The target was large ribosomal subunit protein uL23 from the Parcubacteria group.

Target sequence: MSKITHPIITEKANMLAAEGVYAFRVEKNANKFEIKKAVEGMYKVNVTRVNLVSVHPKRRVLRGRTGFKQGYKKALVSLKKGQKIELA

Starting minibinder: GPGDYVILENITITYYDENDNEKKISFIVTAPEEEAEKGEEEYKNAKIKEFLGNLPLTKEDVEILKIVALDFPEDLRKQFIEKLEEIEKQ

Here is the predicted structure of the unmutated complex.
């Protein structure tokens, strides 16, 4: 099934969209081909490039206490020139 | 406490060149806790410049990484793009 969890809608979305790029939260084991097919099927667009960004889990020590930030993976998906995705 | 480290950044970027070859770069910045408290942003900025400056980046790599950097938080984004543009001019 789909390896895409959800689109990422942030203040940066406008800058990305101006370059034809859209961000999605994805499962850690998702590969570029699975992501491409999922986006193309869901949004009826043509994907020309998929770049992956893994943010790894990290530990921080603050005031003598150990904190932990979970990791995640996101995909930056580039579309065929002239295509766009409406992300509410 | 003394001897403790904090992780300021821990990111792996996976991208593909025109021949569909997979490329990965890992950007990890750690600092002793006492150094991070005194000047986290300056410390990270210096490490970002050192990191990117030591990579054998092609023109294509620079173009792709500029796009990836658009999704970074503002301070990280500005530093990455500034250095990438420097490398591009060389």
């Amino acid at each position: 099934m789909s390896k895409i969890t959800h689109p990422i809608i942030t203040e940066k979305a406008n800058m990305l969209a101006a370059e034809g790029v859209y961000a999605f939260r994805v499962e850690k084991n998702a590969n570029k081909f699975e992501i491409k097919k999922a986006v193309e099927g869901m949004y009826k667009v043509n994907v020309t490039r998929v770049n992956l960004v893994s943010v790894h889990p990290k530990r921080r020590v603050l005031r003598g206490r150990t904190g932990f930030k979970q990791g995640y993976k996101k995909a930056l998906v580039s579309l065929k020139k002239g295509q766009k995705i409406e992300l509410a | 406490g003394p001897g403790d480290y904090v992780i300021l950044e821990n990111i792996t970027i996976t991208y593909y060149d025109e021949n569909d070859n997979e490329k990965k770069i890992s950007f990890i910045v750690t600092a002793p806790e006492e150094e991070a408290e005194k000047g986290e942003e300056e410390y990270k900025n210096a490490k970002i410049k050192e990191f990117l400056g030591n990579l054998p980046l092609t023109k294509e790599d620079v173009e792709i990484l500029k796009i990836v950097a658009l999704d970074f938080p503002e301070d990280l984004r500005k530093q990455f793009i500034e250095k990438l543009e420097e490398i591009e001019k060389q």

All structures and binding effects here were computed rather than measured, so however plausible, they remain predictions.

## Variant 1

Mutating the binder's asparagine 10 to tyrosine and phenylalanine 72 to methionine left predicted affinity essentially unchanged. Tyr10 kept the packing and backbone hydrogen bond with target His56, while position 72 only grazed target Lys12 either way. The starting design remained the baseline.

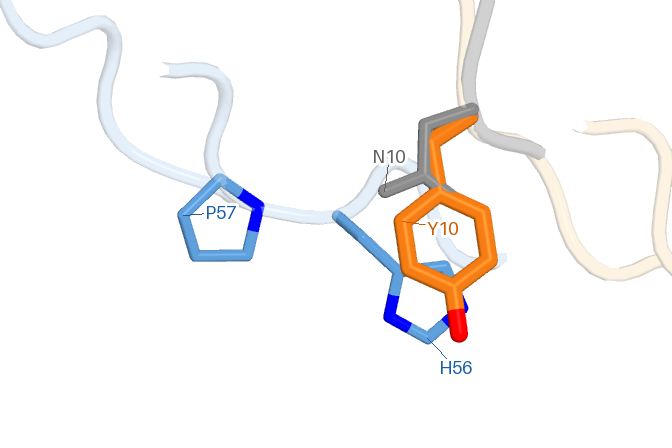
Asparagine 10 to tyrosine near target His56 and Pro57, with the old side chain gray, the new one orange and target residues blue. In every panel, a dashed line is a polar contact in that particular model; the text follows the consensus of the predictions, so the two can differ.

## Variant 2

Valine 68 to isoleucine with aspartate 71 to glutamate was expected to enhance affinity, and this variant became the baseline. Ile68, like valine, packed against target Asn51 and Leu76. Glu71 kept the salt bridge to target Lys74, added another to Lys12, and packed against Ala23 instead of Leu76. The longer acid plausibly reached the lysines more easily, although the pair's contributions could not be separated here.

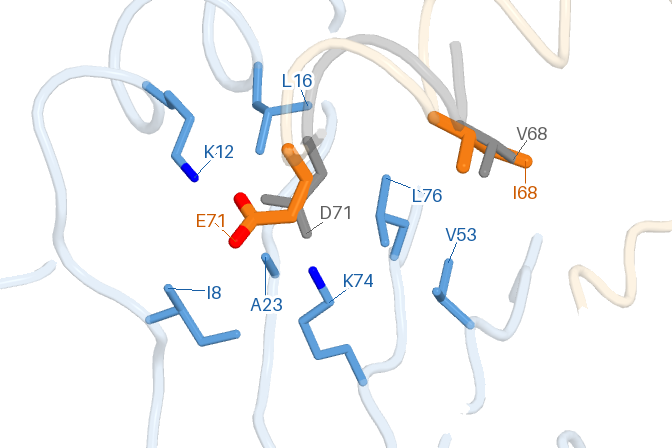
Valine 68 to isoleucine and aspartate 71 to glutamate, with target Lys12, Leu16, Ala23, Lys74 and Leu76.

## Variant 3

Glutamate 71 to lysine was predicted to destabilize the complex severely and was discarded. Lys71 hydrogen-bonded to target Thr10 and packed against Leu16 and Leu76, but both salt bridges vanished. Placing a positive charge where an acid had paired with target Lys12 and Lys74 was the likely cause.

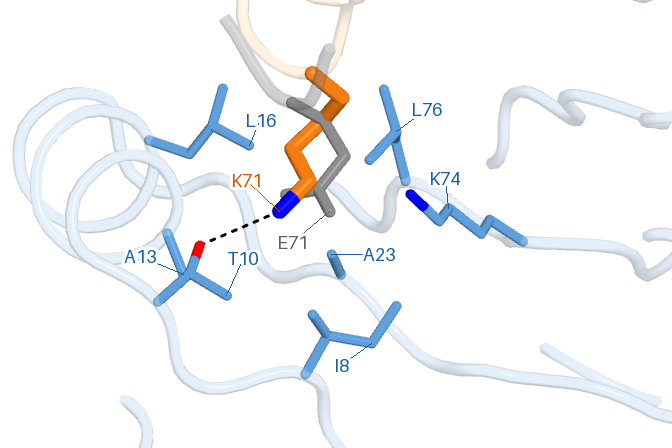
Glutamate 71 to lysine, with target Thr10, Leu16, Lys74 and Leu76.

## Variant 4

Isoleucine 7 to valine made no appreciable difference to predicted binding. Both residues, in the binder's first strand, packed against target Lys58, so the extra carbon appeared dispensable. The baseline kept isoleucine.

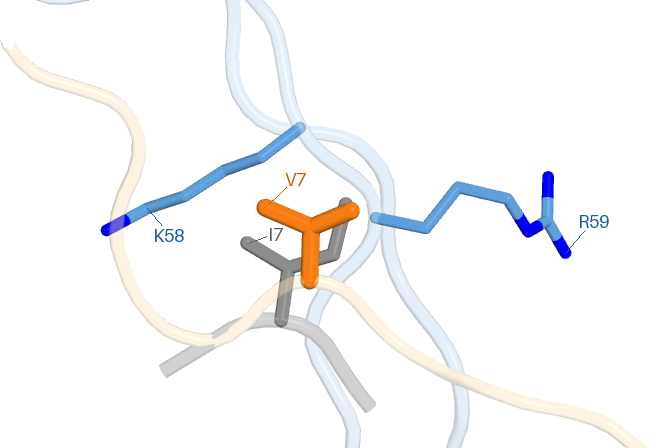
Isoleucine 7 to valine beside target Lys58 and Arg59.

## Variant 5

Glutamate 33 to threonine was computed to be neutral and was not retained. This binder loop position had only brushed target Leu62, and threonine made no lasting contact, so little seemed to be at stake.

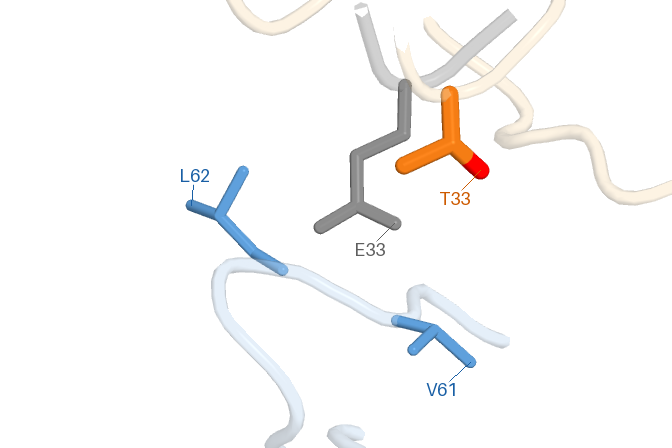
Glutamate 33 to threonine near target Val61 and Leu62.

## Variant 6

With isoleucine 67 to lysine, predicted affinity increased, giving a new baseline. Isoleucine, in the binder's second helix, had made only glancing contacts with target Leu16, Glu19, Val21 and Leu76. Lysine packed against Leu16 and formed a salt bridge with Glu19. Its hydrocarbon stem and charged tip probably suited this mixed patch, even though binder Ile68 lost its packing with target Leu76.

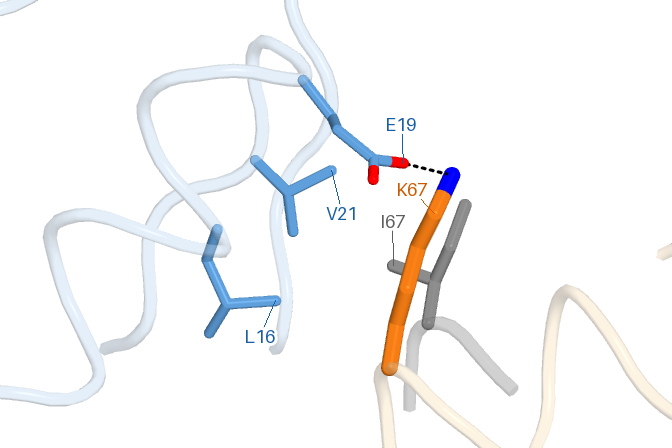
Isoleucine 67 to lysine, with target Leu16, Glu19 and Val21.

## Variant 7

Asparagine 10 to histidine gave a poorer predicted binder and was dropped. The packing and backbone hydrogen bond with target His56 survived, and tyrosine had been tolerated earlier, so neither local contacts nor size explained the result. Farther away, binder Pro73 lost its contact with target Val55, which may have contributed.

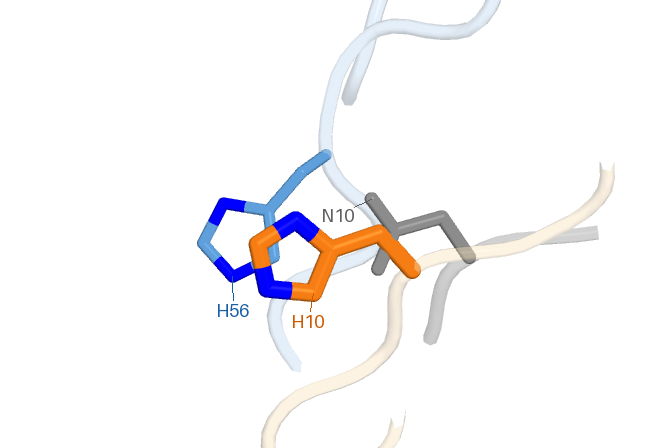
Asparagine 10 to histidine beside target His56.

## Variant 8

Glutamate 18 to lysine had no clear effect on predicted affinity, and the baseline stood. Either side chain in this binder loop only skimmed target Arg49, apparently too loosely for the charge reversal to matter.

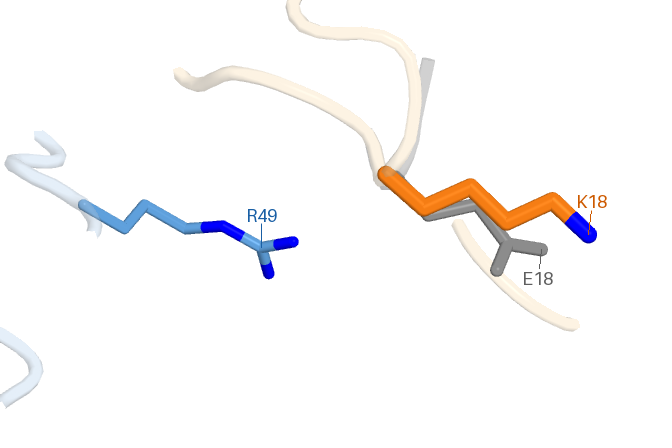
Glutamate 18 to lysine near target Arg49.

## Variant 9

Glutamate 18 to aspartate together with glutamate 71 to lysine was computed to be highly unfavorable, and both were rejected. No reliable binding arrangement emerged, so new contacts could not be assigned. Glu71 had bridged target Lys12 and Lys74, and its reversal alone had already been very costly, making it the likelier cause.

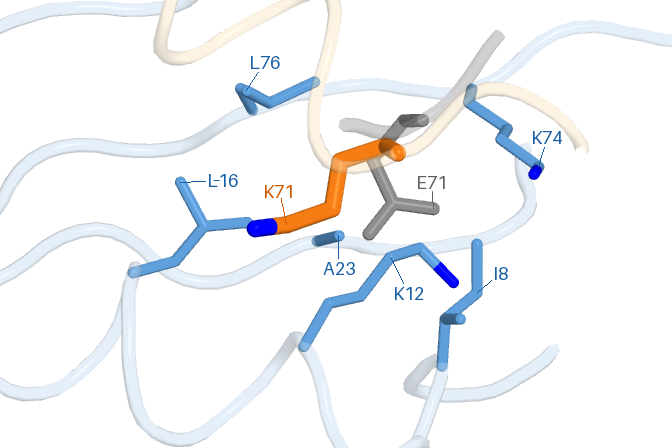
Glutamate 71 to lysine, overlaid on the baseline's pose, with target Lys12, Lys74 and Leu76.

## Variant 10

Proline 73 to glycine was expected to reduce affinity, so proline stayed. Its ring had packed against target Val55, whereas glycine made no persistent contact. Binder Glu71 also lost its salt bridge to target Lys74, and Lys67 its packing with target Leu16. A more flexible loop may have unsettled the adjoining helix.

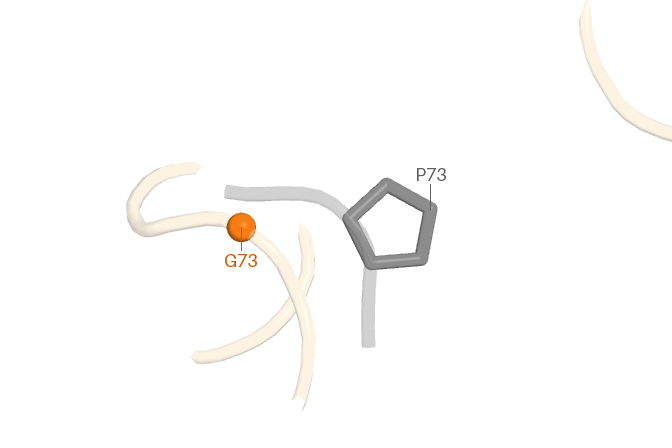
Proline 73 to glycine, with the old binder overlaid on the new pose and no target residue close enough to draw.

## Variant 11

Predicted affinity decreased sharply with leucine 8 to asparagine, which was not kept. Leucine had scarcely touched target Lys58, and Asn8 gained a backbone hydrogen bond to it. However, binder Glu9 switched its salt bridge from target Lys58 to Lys69, and binder Lys67 lost its packing with target Leu16. These shifts suggested that leucine helped position the first strand, perhaps through the binder's own fold.

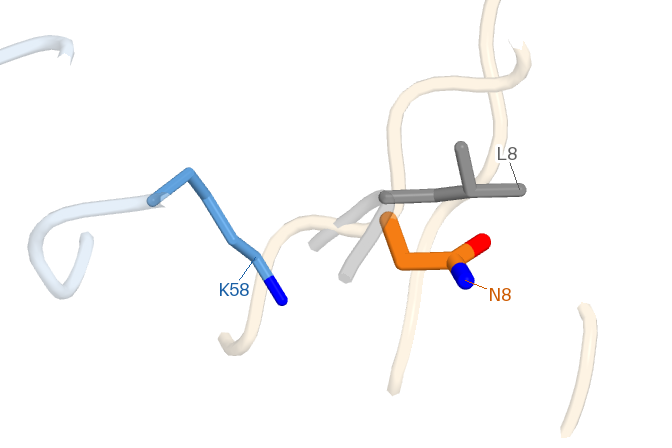
Leucine 8 to asparagine beside target Lys58.

## Variant 12

Leucine 8 to phenylalanine plus glutamate 18 to arginine was predicted to destabilize the complex, and the baseline was unchanged. Phe8 remained marginal to target Lys58, and Arg18 had no stable partner. Elsewhere, binder Lys67 and Phe72 lost their packing with target Leu16 and Val53, respectively. The earlier tolerance of Lys18 cast suspicion on Phe8, but neither mutation was tested alone.

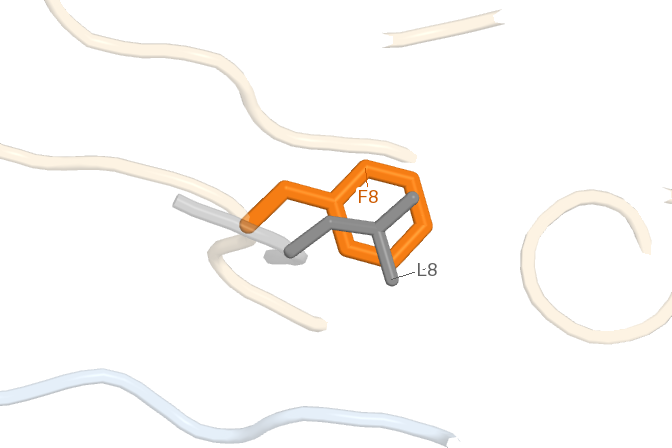
Leucine 8 to phenylalanine, with no target residue near enough to show.

## Variant 13

Phenylalanine 72 to leucine produced a better predicted binder, which became the baseline. In the loop after the binder's second helix, phenylalanine had packed against target Val53, while leucine hardly reached it. The contacts therefore did not account for the gain.

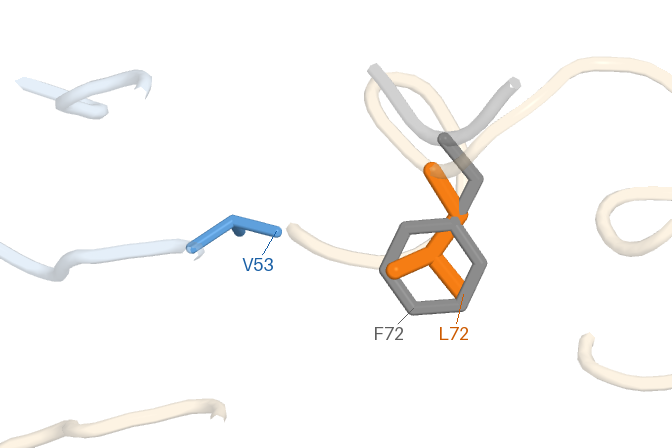
Phenylalanine 72 to leucine beside target Val53.

## Variant 14

Isoleucine 28 to methionine left predicted binding about level and was not adopted. Neither residue, in the binder's second strand, engaged the target consistently. Binder Leu70 lost its packing with target Lys12 at no evident cost.

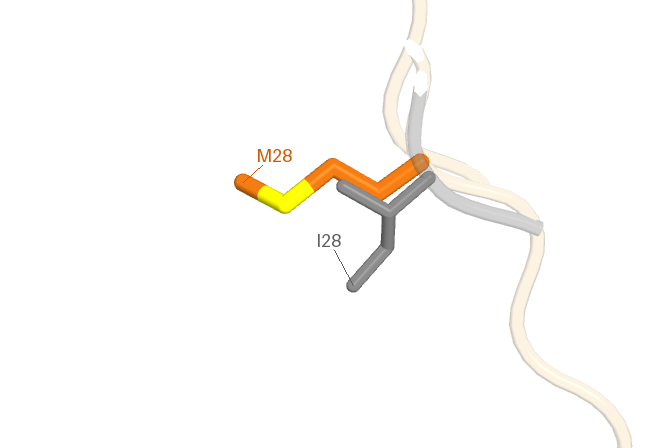
Isoleucine 28 to methionine, with no target residue within drawing range.

## Variant 15

Isoleucine 64 to phenylalanine was computed to be unfavorable and was set aside. Isoleucine, in the second helix, had lightly touched target Arg49 and Asn51. The ring packed against Arg49, and binder Asp17 gained a backbone hydrogen bond to that arginine. These added contacts left the decline unexplained.

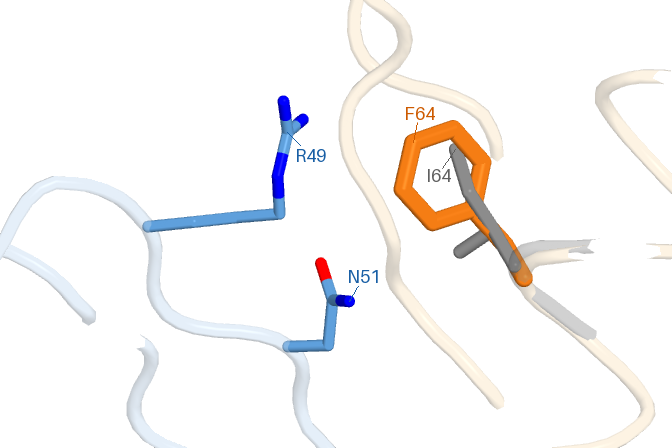
Isoleucine 64 to phenylalanine, with target Arg49 and Asn51.

## Variant 16

Returning glutamate 71 to aspartate was expected to reduce affinity greatly, so glutamate was retained. Aspartate preserved the salt bridge and backbone hydrogen bond with target Lys74 but lost the packing with Ala23. Binder Lys67, Leu70 and Pro73 also stopped packing against target Leu16, Lys12 and Val55, respectively. Charge alone thus seemed insufficient: glutamate's extra length probably let the helix sit well while reaching Lys74.

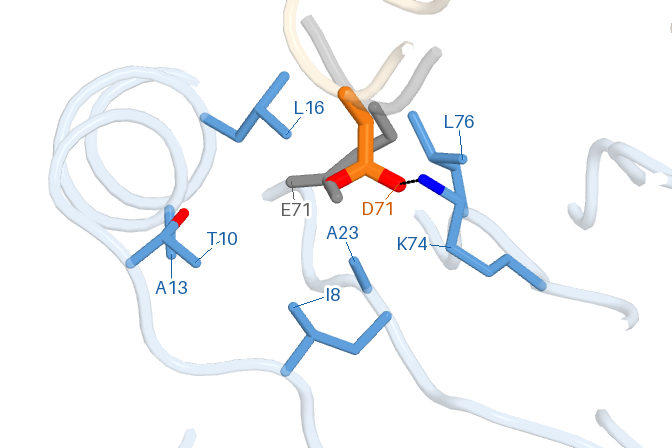
Glutamate 71 to aspartate, with target Leu16, Ala23, Lys74 and Leu76.

## Variant 17

Isoleucine 68 to leucine was predicted to leave the complex about as stable, and isoleucine stayed. Leucine added packing with target Val53 and Leu76 to the existing Asn51 contact, while binder Glu71 moved its backbone hydrogen bond from target Lys74 to Tyr72. Either branched side chain appeared to fit.

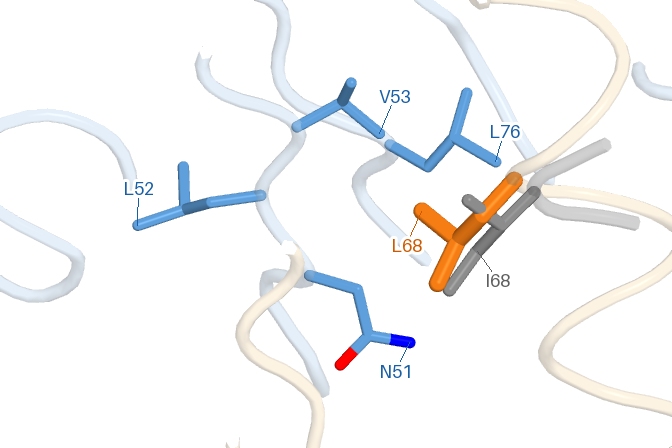
Isoleucine 68 to leucine, with target Asn51, Val53 and Leu76.

## What the predictions favored

The best design was variant 13, carrying Lys67, Ile68, Glu71 and Leu72. It was a far better predicted binder than the start, with a confidently modelled interface.

Final sequence: GPGDYVILENITITYYDENDNEKKISFIVTAPEEEAEKGEEEYKNAKIKEFLGNLPLTKEDVEILKKIALELPEDLRKQFIEKLEEIEKQ

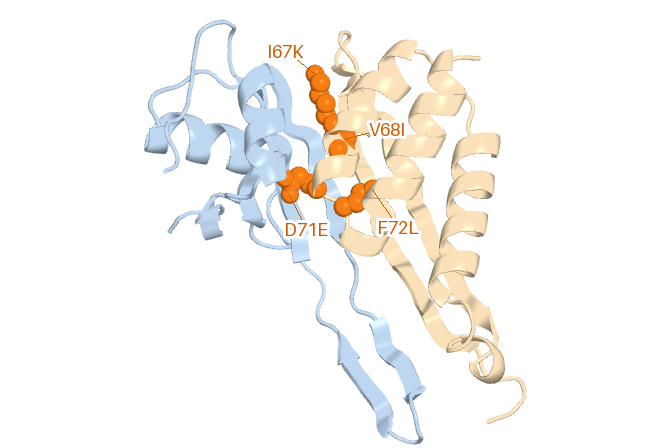
The final complex, with the target pale blue, the binder pale orange and side chains differing from the start as orange spheres.

The modelled interface rested on a strand and a helix. Binder Asn10, Thr12 and Thr14 paired through their backbones with target His56, Ser54 and Leu52. On either side, binder Glu9 and Asp20 formed salt bridges with target Lys58 and Lys32.

Along the binder's second helix, the predictions favored glutamate at 71, long enough to pack against target Ala23 while pairing with Lys74, and lysine at 67, against target Leu16 and Glu19. Position 68 accepted isoleucine or leucine beside target Asn51. In the following loop, leucine was preferred to phenylalanine at 72, and proline to glycine at 73, against target Val55.

Above all, the predictions argued against lysine or aspartate at binder position 71 and asparagine at 8, and less strongly against histidine at 10 and phenylalanine at 64. The single mutations at 7, 18, 28 and 33 mattered little, and extra contacts alone did not ensure better predicted binding.